Nanobody design against an XRE family transcriptional regulator

The target was an XRE family transcriptional regulator, or possibly one domain of it.

Target sequence: MTDPDDRFGMPDSAFKSARESHGLNSPVFRAGMYVPSRHEVATLSAAKLLPIVVDWMWESPSELIPNNDQISQLRAILLSRPDAAAPEVRELIVACEDYLKV

Starting nanobody: QVKLEESGGGLVQAGGSLRLSCAASGSTDGIFSMGWFRQAPGKEREFVADIRFARDKTYYADSVKGRFTIYRDNYKNTVYLQMNSLKPEDTAVYYCNAYDNSNDIRYWGQGTQVTVSS

Structure prediction before any mutation:
């Protein structure tokens, strides 16, 4: 059973190190975290979620760069959303697919 | 397997400059980013800078912004750290790091000593 507050298994030491490098008040560092929770991926509107996911992929500190397994799990949650067919959610799914191709 | 080879460390007076190099060899196709961490004696290793290859996006620790510049040479899988306006507090062993996000593996160099005298 997957904890909805889980942030894709990202270890606490990585968050600690990133906070020390970039401070707690970075514009992209939400609640001290760059990494969305599973609940956030499942429930936030696409408009709110897109910048969070794109920042995690491309703007996060070195210690918090997602691995491909984490982005595959993120994509799987997006595909299971009731609104997965909506263009805005499809944009997020395509972003995950593009990341995994790199 | 990826191997990292650092060079360019040394002794320099405060206000001076050094350029570190890190060359990656081996199975480098999966490398997402390369960069530098540093560790002073008795302190925890800390992030300095990295570059993400897909978009050439660079990131710097707040303590080095404006003084250090990271860049790469696509031809040789080599990254460089230009360190200007060096201060005694920059004294540390500098470790090259490469991150393969496909396999979730971090590779580390052996480190190169940078010593900044006052």
């Amino acid at each position: 059973m997957t904890d909805p507050d889980d942030r894709f298994g990202m270890p606490d030491s990585a968050f600690k190190s990133a906070r020390e490098s970039h401070g707690l008040n970075s514009p992209v560092f939400r609640a001290g975290m760059y990494v969305p929770s599973r609940h956030e991926v499942a429930t936030l509107s696409a408009a709110k979620l897109l910048p969070i996911v794109v920042d995690w992929m491309w703007e996060s500190p070195s210690e918090l760069i997602p691995n491909n397994d984490q982005i595959s799990q993120l994509r799987a949650i997006l595909l299971s959303r009731p609104d997965a067919a909506a263009p805005e959610v499809r944009e997020l799914i395509v972003a995950c697919e593009d990341y995994l191709k790199v | 397997q990826v191997k990292l080879e650092e060079s360019g460390g040394g002794l320099v007076q405060a206000g001076g400059s050094l350029r570190l190099s890190c060359a990656a060899s081996g199975s480098t196709d999966g490398i997402f980013s390369m960069g530098w961490f540093r560790q002073a004696p008795g302190k925890e290793r800390e992030f300095v800078a990295d570059i993400r290859f897909a978009r050439d996006k660079t990131y710097y620790a707040d303590s080095v912004k404006g003084r250090f510049t990271i860049y790469r040479d696509n031809y040789k899988n080599t990254v460089y750290l230009q360190m200007n306006s060096l201060k005694p507090e920059d004294t540390a062993v500098y470790y090259c790091n490469a991150y393969d996000n496909s396999n979730d593996i971090r590779y580390w160099g052996q480190g190169t000593q940078v010593t900044v005298s006052s």

The site centred on a target loop running from Glu59 to Asn67, flanked by the helical residues Trp58 and Asn68. It also took in the target's Tyr99 and Val102 near the C-terminus, and Ser21 and His22 on an earlier helix. Residues are numbered sequentially along each chain, not by an antibody scheme. All structures and effects described here came from computation, and none was measured in an experiment.

In the starting design, the nanobody's CDR2 lay along the target from Trp58 to Ser62, while CDR3 reached Asn67 and Asn68. Binder residues Phe32, Arg52 and Tyr99 gathered around target Ile65, and the framework met target Ser21, His22 and Glu63. Each trial made one edit to the current lead, which at first was this design.

Trial 1 made S33H in CDR1, where the serine only grazed target Ile65. The variant was far less likely to bind, by the model, and could not be placed reliably on the target. A histidine ring probably needed more room than this position beside the target loop allowed.

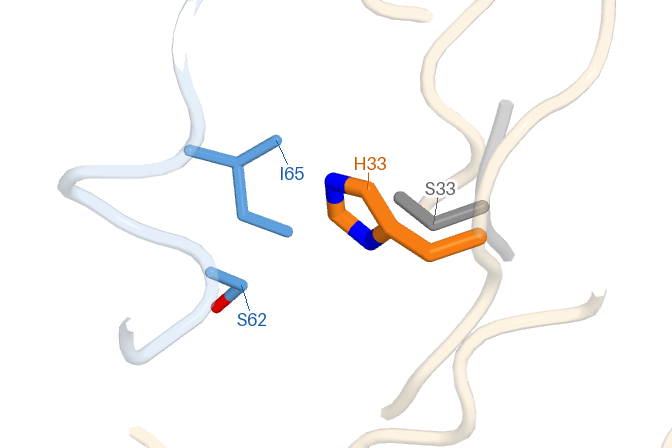
S33H is shown with target Ser62 and Ile65, with the old side chain in gray, the new one in orange and target residues in blue. Throughout, dashed lines are the polar contacts of just the one model drawn; the discussion ignores those that don't recur across predictions.

Trial 2 tested N103R in CDR3, at an asparagine with no consistent target contact. The prediction was essentially unchanged, and the edit was not kept. Arginine found no lasting partner either, which suggested that the position lay outside the working interface. Binder Ser102 lost its hydrogen bond to target Asn68 at no evident cost.

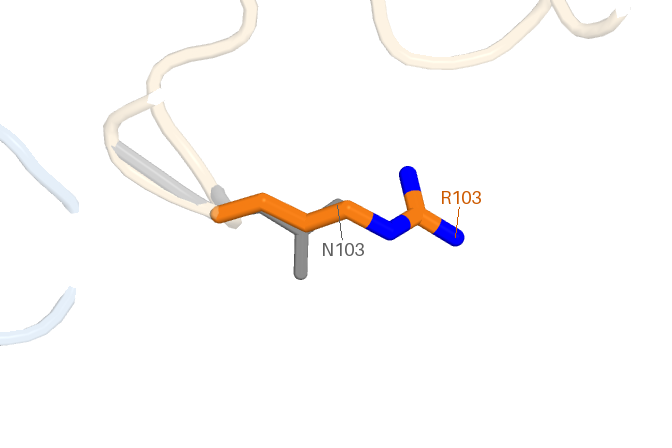
N103R is shown with no target residue near enough to draw.

In trial 3, R55F replaced a CDR2 arginine that rested against target Trp58. This was a predicted gain, and the variant became the current lead. Phe55 itself made no persistent contact, although binder Ala61 now touched target Ser21. The contacts did not clearly explain the gain.

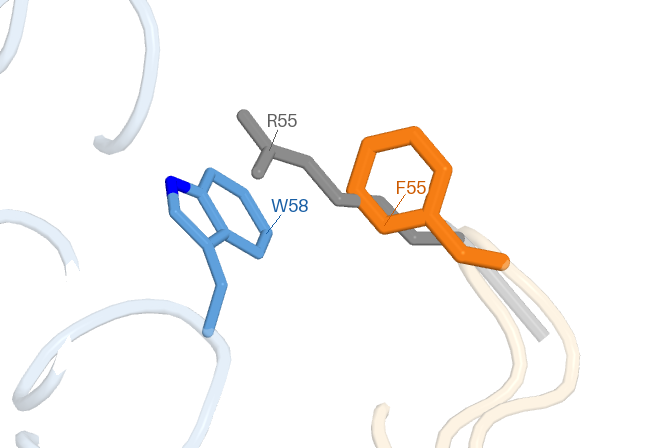
R55F is shown beside target Trp58.

Trial 4 introduced D104S in CDR3, where the aspartate hydrogen-bonded to target Asn67 and lay against it. The edit was expected to hurt and was dropped. Serine kept both interactions, while binder Asn101 gained a hydrogen bond to the backbone of target Pro66 and binder Ala61 lost touch with target Ser21. The shorter side chain may have shifted the fit, but the contacts left the cause uncertain.

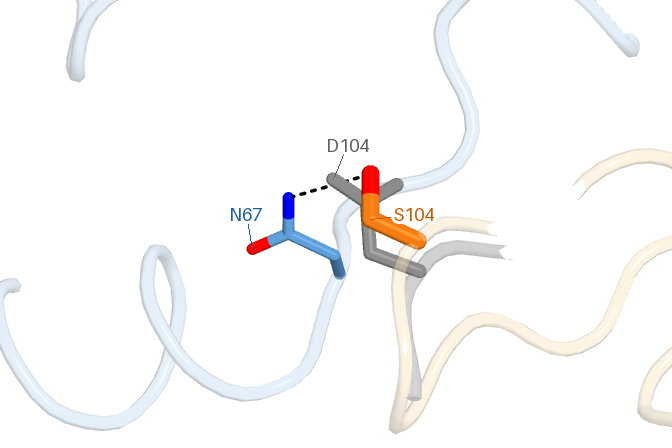
D104S is shown beside target Asn67.

Trial 5 made D50S in CDR2, at an aspartate that hydrogen-bonded to target Ser62. The result was a large predicted loss, with no dependable binding arrangement. A carboxylate is a good acceptor for a serine hydroxyl, and the shorter, neutral replacement probably could not reach far enough to supply that bond.

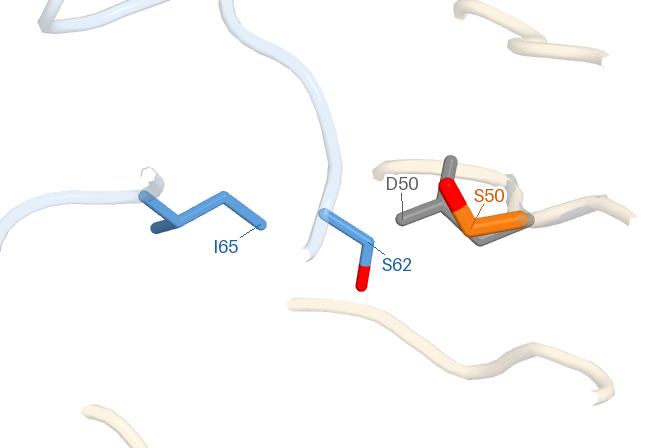
D50S is overlaid on the earlier design's pose, with target Ser62 and Ile65.

Trial 6 tested Y99Q at the binder's Tyr99, a CDR3 residue whose ring lay against target Ile65. The edit was predicted to destabilize the complex severely, and the nanobody's position became uncertain. Glutamine is flexible and polar, and it likely could not provide the broad surface that the ring had offered the isoleucine.

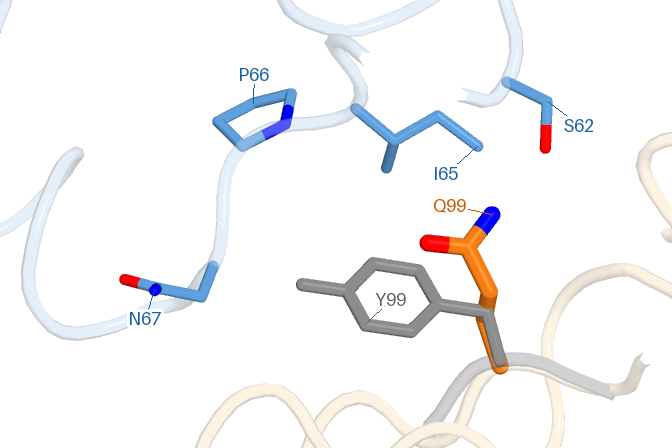
Y99Q is overlaid on the earlier design's pose, with target Ser62, Ile65, Pro66 and Asn67.

In trial 7, N101D changed a CDR3 asparagine that hydrogen-bonded to target Tyr99 and shared a backbone hydrogen bond with target Asn68. By the model, binding became much less likely, and no trustworthy complex emerged. Aspartate has nearly the shape of asparagine, so the likely problem was chemical: a side-chain donor was removed and a negative charge put in its place.

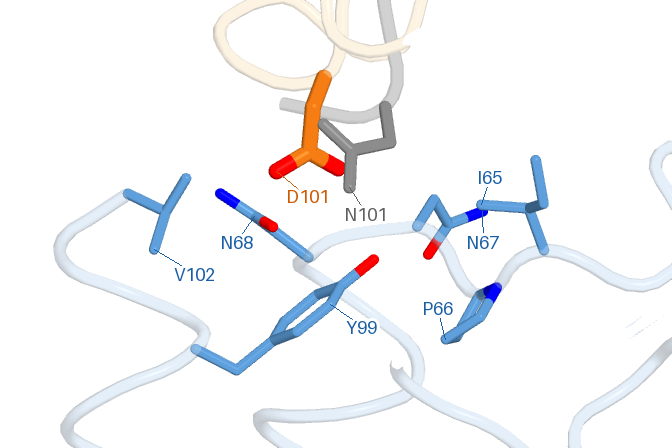
N101D is overlaid on the earlier design's pose, with target residues including Asn67, Asn68 and Tyr99.

Trial 8 made Y99G, again at the binder tyrosine that covered target Ile65. A large predicted loss followed, leaving no reliable contacts to examine. Glycine removed the side chain altogether, which presumably left a gap beside the isoleucine and may also have loosened CDR3.

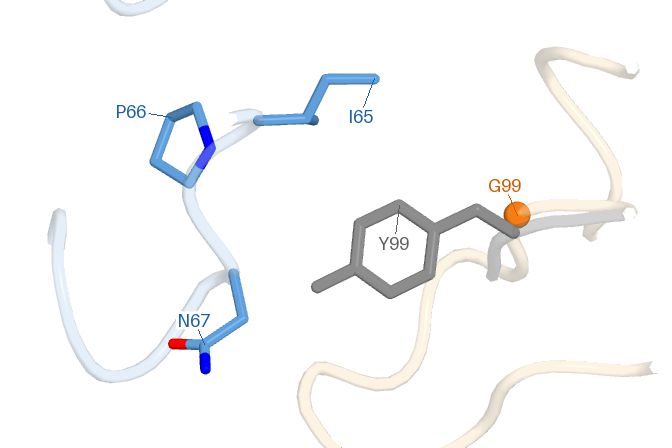
Y99G is overlaid on the earlier design's pose, with target Ile65, Pro66 and Asn67.

Trial 9 introduced R106D in CDR3, where the arginine hydrogen-bonded to the backbone of target Ser62. This was expected to hurt badly, and the model could not settle on a placement. An aspartate side chain is much shorter and cannot donate to a backbone carbonyl. Its charge may also have been unwelcome near target Glu63.

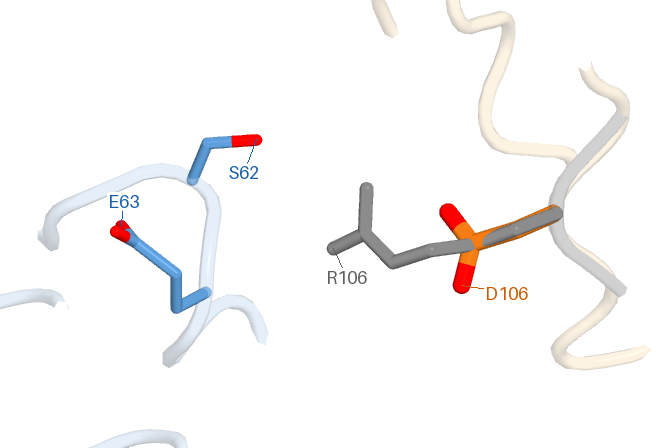
R106D is overlaid on the earlier design's pose, with target Ser62 and Glu63.

Trial 10 tested D104N at the aspartate that touched and hydrogen-bonded to target Asn67. The variant was about as likely to bind as the current lead, by the model, and was not adopted. Asparagine preserved both interactions, and binder Asn101 added a hydrogen bond to the backbone of target Pro66. Taken with D104S, this suggested that size and shape mattered more than charge at position 104.

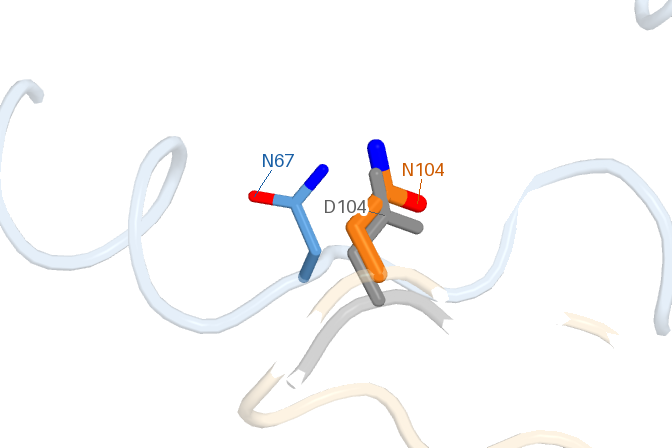
D104N is shown beside target Asn67.

In trial 11, S33R replaced the CDR1 serine that brushed target Ile65. The predicted loss was large, and no well-defined complex remained. As with histidine, the simplest reading was crowding: the serine made little contact, but seemed to occupy a space too tight for a big side chain.

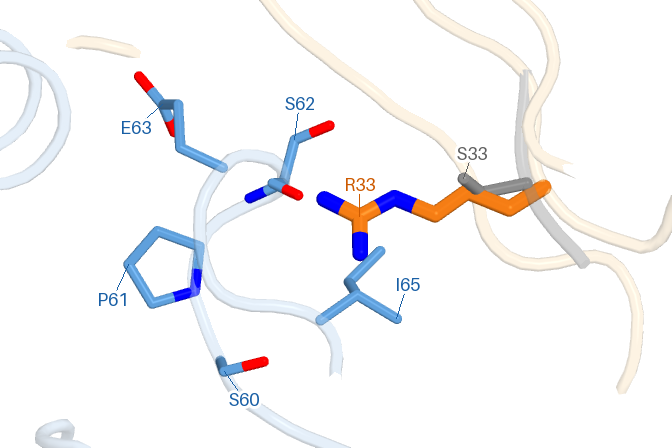
S33R is overlaid on the earlier design's pose, with target Ser60 through Glu63 and Ile65.

Trial 12 made Y99V, exchanging the binder ring on target Ile65 for a small, branched hydrophobic group. The edit was predicted to destabilize the complex greatly, and the binding geometry was unresolved. Hydrophobic character alone appeared insufficient, probably because valine lacked the reach and flat face of tyrosine.

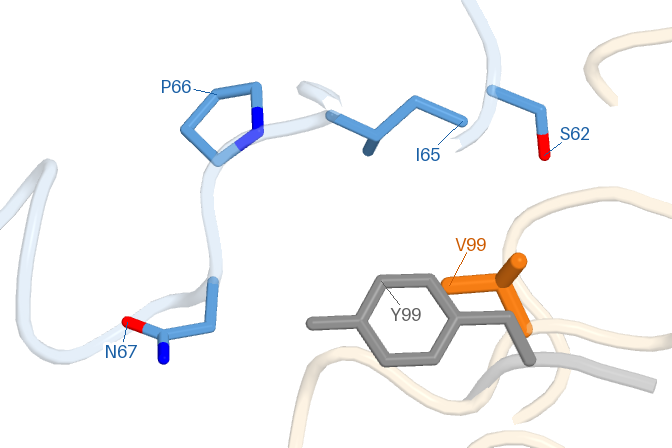
Y99V is shown with target Ser62, Ile65, Pro66 and Asn67.

Trial 13 tested R106Y at the arginine that bonded to the backbone of target Ser62. The model rated this variant far less likely to bind and gave it no convincing position. Since a neutral ring had now fared poorly as well as an acid, repulsion could not be the whole explanation. Arginine's long, flexible, positively charged donor probably mattered in itself.

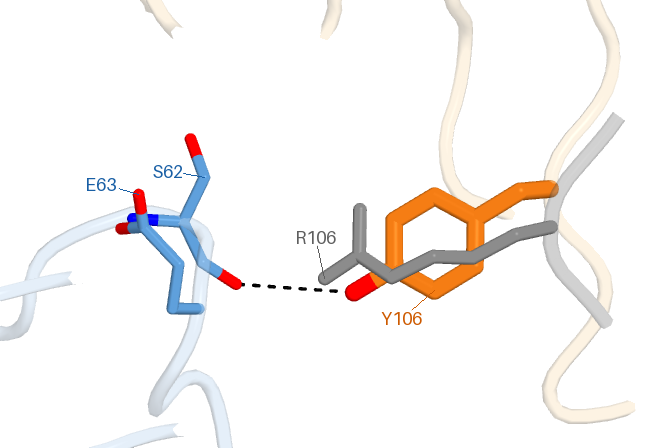
R106Y is shown with target Ser62 and Glu63.

Trial 14 introduced N101F at the asparagine linked to target Asn68 and Tyr99. The outcome was a heavy predicted loss, with no interface reliable enough to read. A phenyl ring cannot make an amide's hydrogen bonds, and its bulk may have pushed CDR3 away from its backbone pairing with target Asn68.

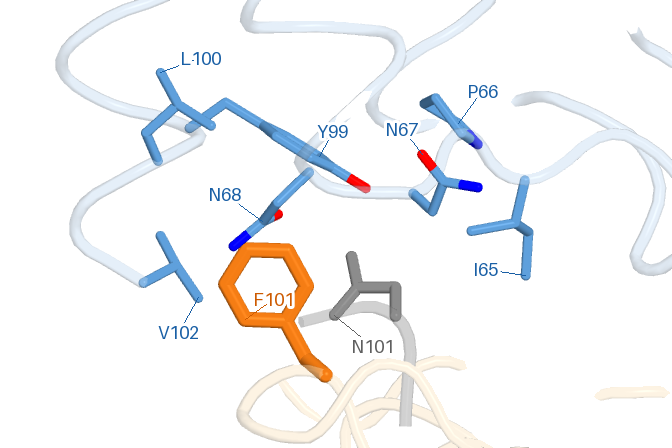
N101F is overlaid on the earlier design's pose, with target residues including Asn68, Tyr99 and Val102.

In trial 15, Y99N put a short amide in place of the binder tyrosine against target Ile65. It was expected to hurt greatly, and the nanobody again had no clear placement. Glutamine, glycine, valine and asparagine had all brought large predicted losses here, which pointed to a need for the large aromatic side chain.

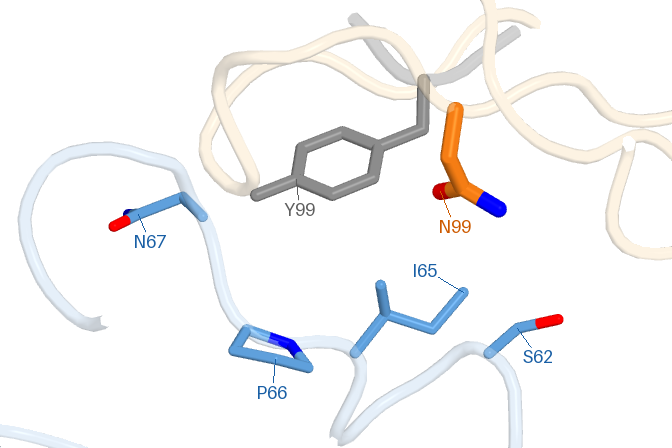
Y99N is shown with target Ser62, Ile65, Pro66 and Asn67.

Trial 16 made F55Y in CDR2, at the phenylalanine carried from trial 3, which had no lasting target contact. The edit was predicted to stabilize the complex, and this variant became the current lead. Tyr55 lay against target Trp58 and hydrogen-bonded to its backbone, while binder Phe32 gained contact with target Val102. The added hydroxyl probably anchored the ring where it could pack against the tryptophan.

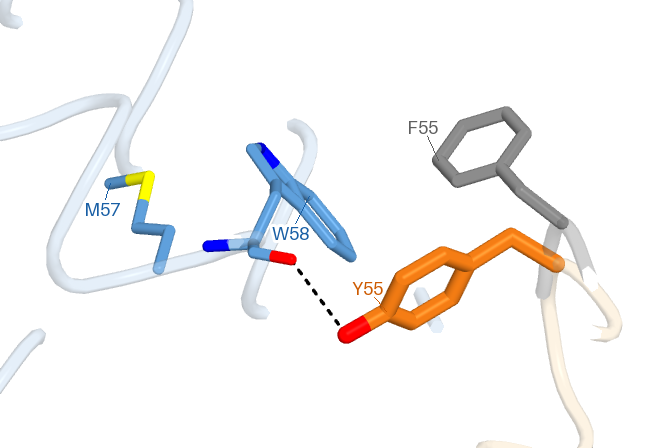
F55Y is shown with target Met57 and Trp58.

Trial 17 tested K57Y in CDR2, where the lysine formed a salt bridge with target Glu59. The variant was more likely to bind, by the model, and took over as the current lead. Tyr57 packed against Glu59 instead. Nearby, binder Tyr59 gave up hydrogen bonds to target Glu59 and the Trp58 backbone, and gained contact with target His22 and Pro61. Salt bridges open to water often contribute little, so the added packing may have outweighed the lost polar interactions.

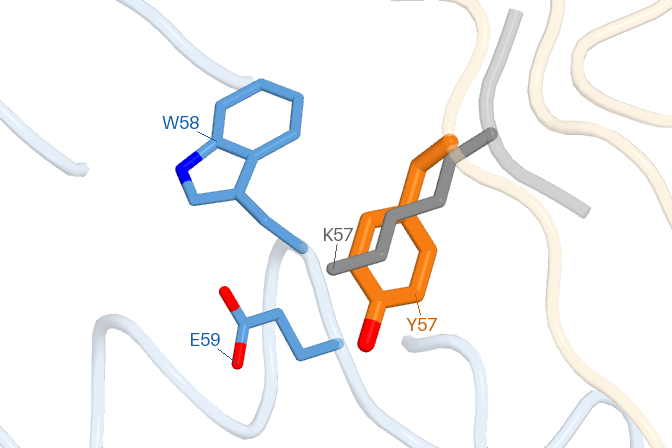
K57Y is shown with target Trp58 and Glu59.

Trial 18 made N101T at the asparagine that hydrogen-bonded to target Tyr99 and paired with the backbone of target Asn68. This was a predicted loss, though milder than with aspartate or phenylalanine, and the current lead stood. Threonine kept the backbone pairing, added a hydrogen bond to Asn68 and touched Asn67, but made no bond to target Tyr99. Binder Ser102 lost its bond to Asn68, and binder Tyr55 its bond to the Trp58 backbone. Binder Tyr57 moved from target Glu59 to Trp58, and binder Ala54 met target Trp58 and Val102. The asparagine amide may therefore have helped to hold an alignment on which CDR2 also depended.

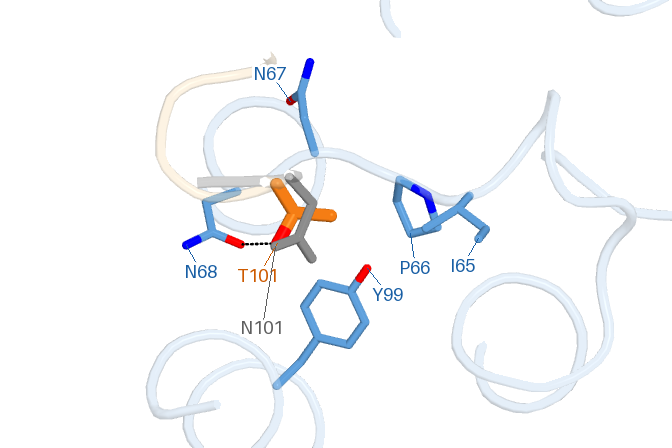
N101T is shown with target Ile65 through Asn68 and target Tyr99.

The best design overall came from trial 17. It carried R55Y, reached by way of phenylalanine, and K57Y. By the model it was far more likely to bind than the starting nanobody, although its interface was predicted with only moderate confidence.

Final nanobody: QVKLEESGGGLVQAGGSLRLSCAASGSTDGIFSMGWFRQAPGKEREFVADIRFAYDYTYYADSVKGRFTIYRDNYKNTVYLQMNSLKPEDTAVYYCNAYDNSNDIRYWGQGTQVTVSS

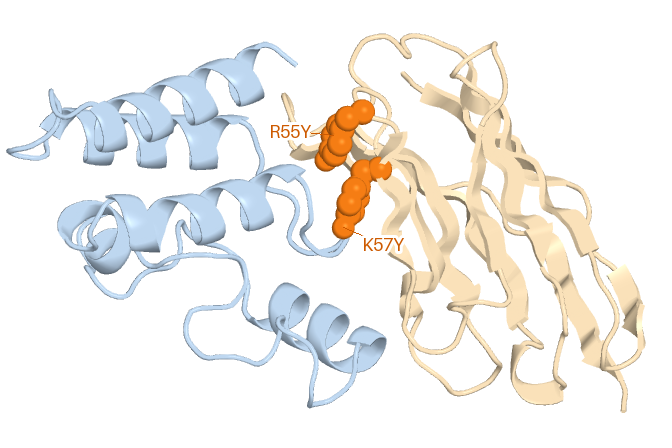
The whole final complex is shown with the target in pale blue, the binder in pale orange and the side chains that differ from the start as orange spheres.

Across the trials, the predictions favored a binder that fitted closely around target Ser62 and Ile65. At Ser62, that meant an aspartate at binder position 50 for the side-chain hydrogen bond and an arginine at 106 for the backbone. At Ile65, it meant a tyrosine at binder position 99 and a small residue such as serine at 33. Binder Phe32 and Arg52 also lay against Ile65, and framework Phe47 and Asp62 met the target around Ser21, but these were never edited and their importance remained untested.

Further along CDR3, the predictions favored asparagine at binder position 101, bridging target Asn68 and Tyr99, and either aspartate or asparagine at 104 against target Asn67. Position 103 accepted arginine without benefit. The predicted gains came from CDR2, where tyrosines at 55 and 57 set their rings against target Trp58 and Glu59, with Tyr55 also bonding to the target backbone.

The predictions argued against bulky residues at binder position 33, shortening 50 or 104 to serine, and putting smaller, nonaromatic residues at 99. They also disfavored every replacement tried for Asn101 and Arg106. The design they favored kept these central residues intact and added aromatic packing beside target Trp58 and Glu59.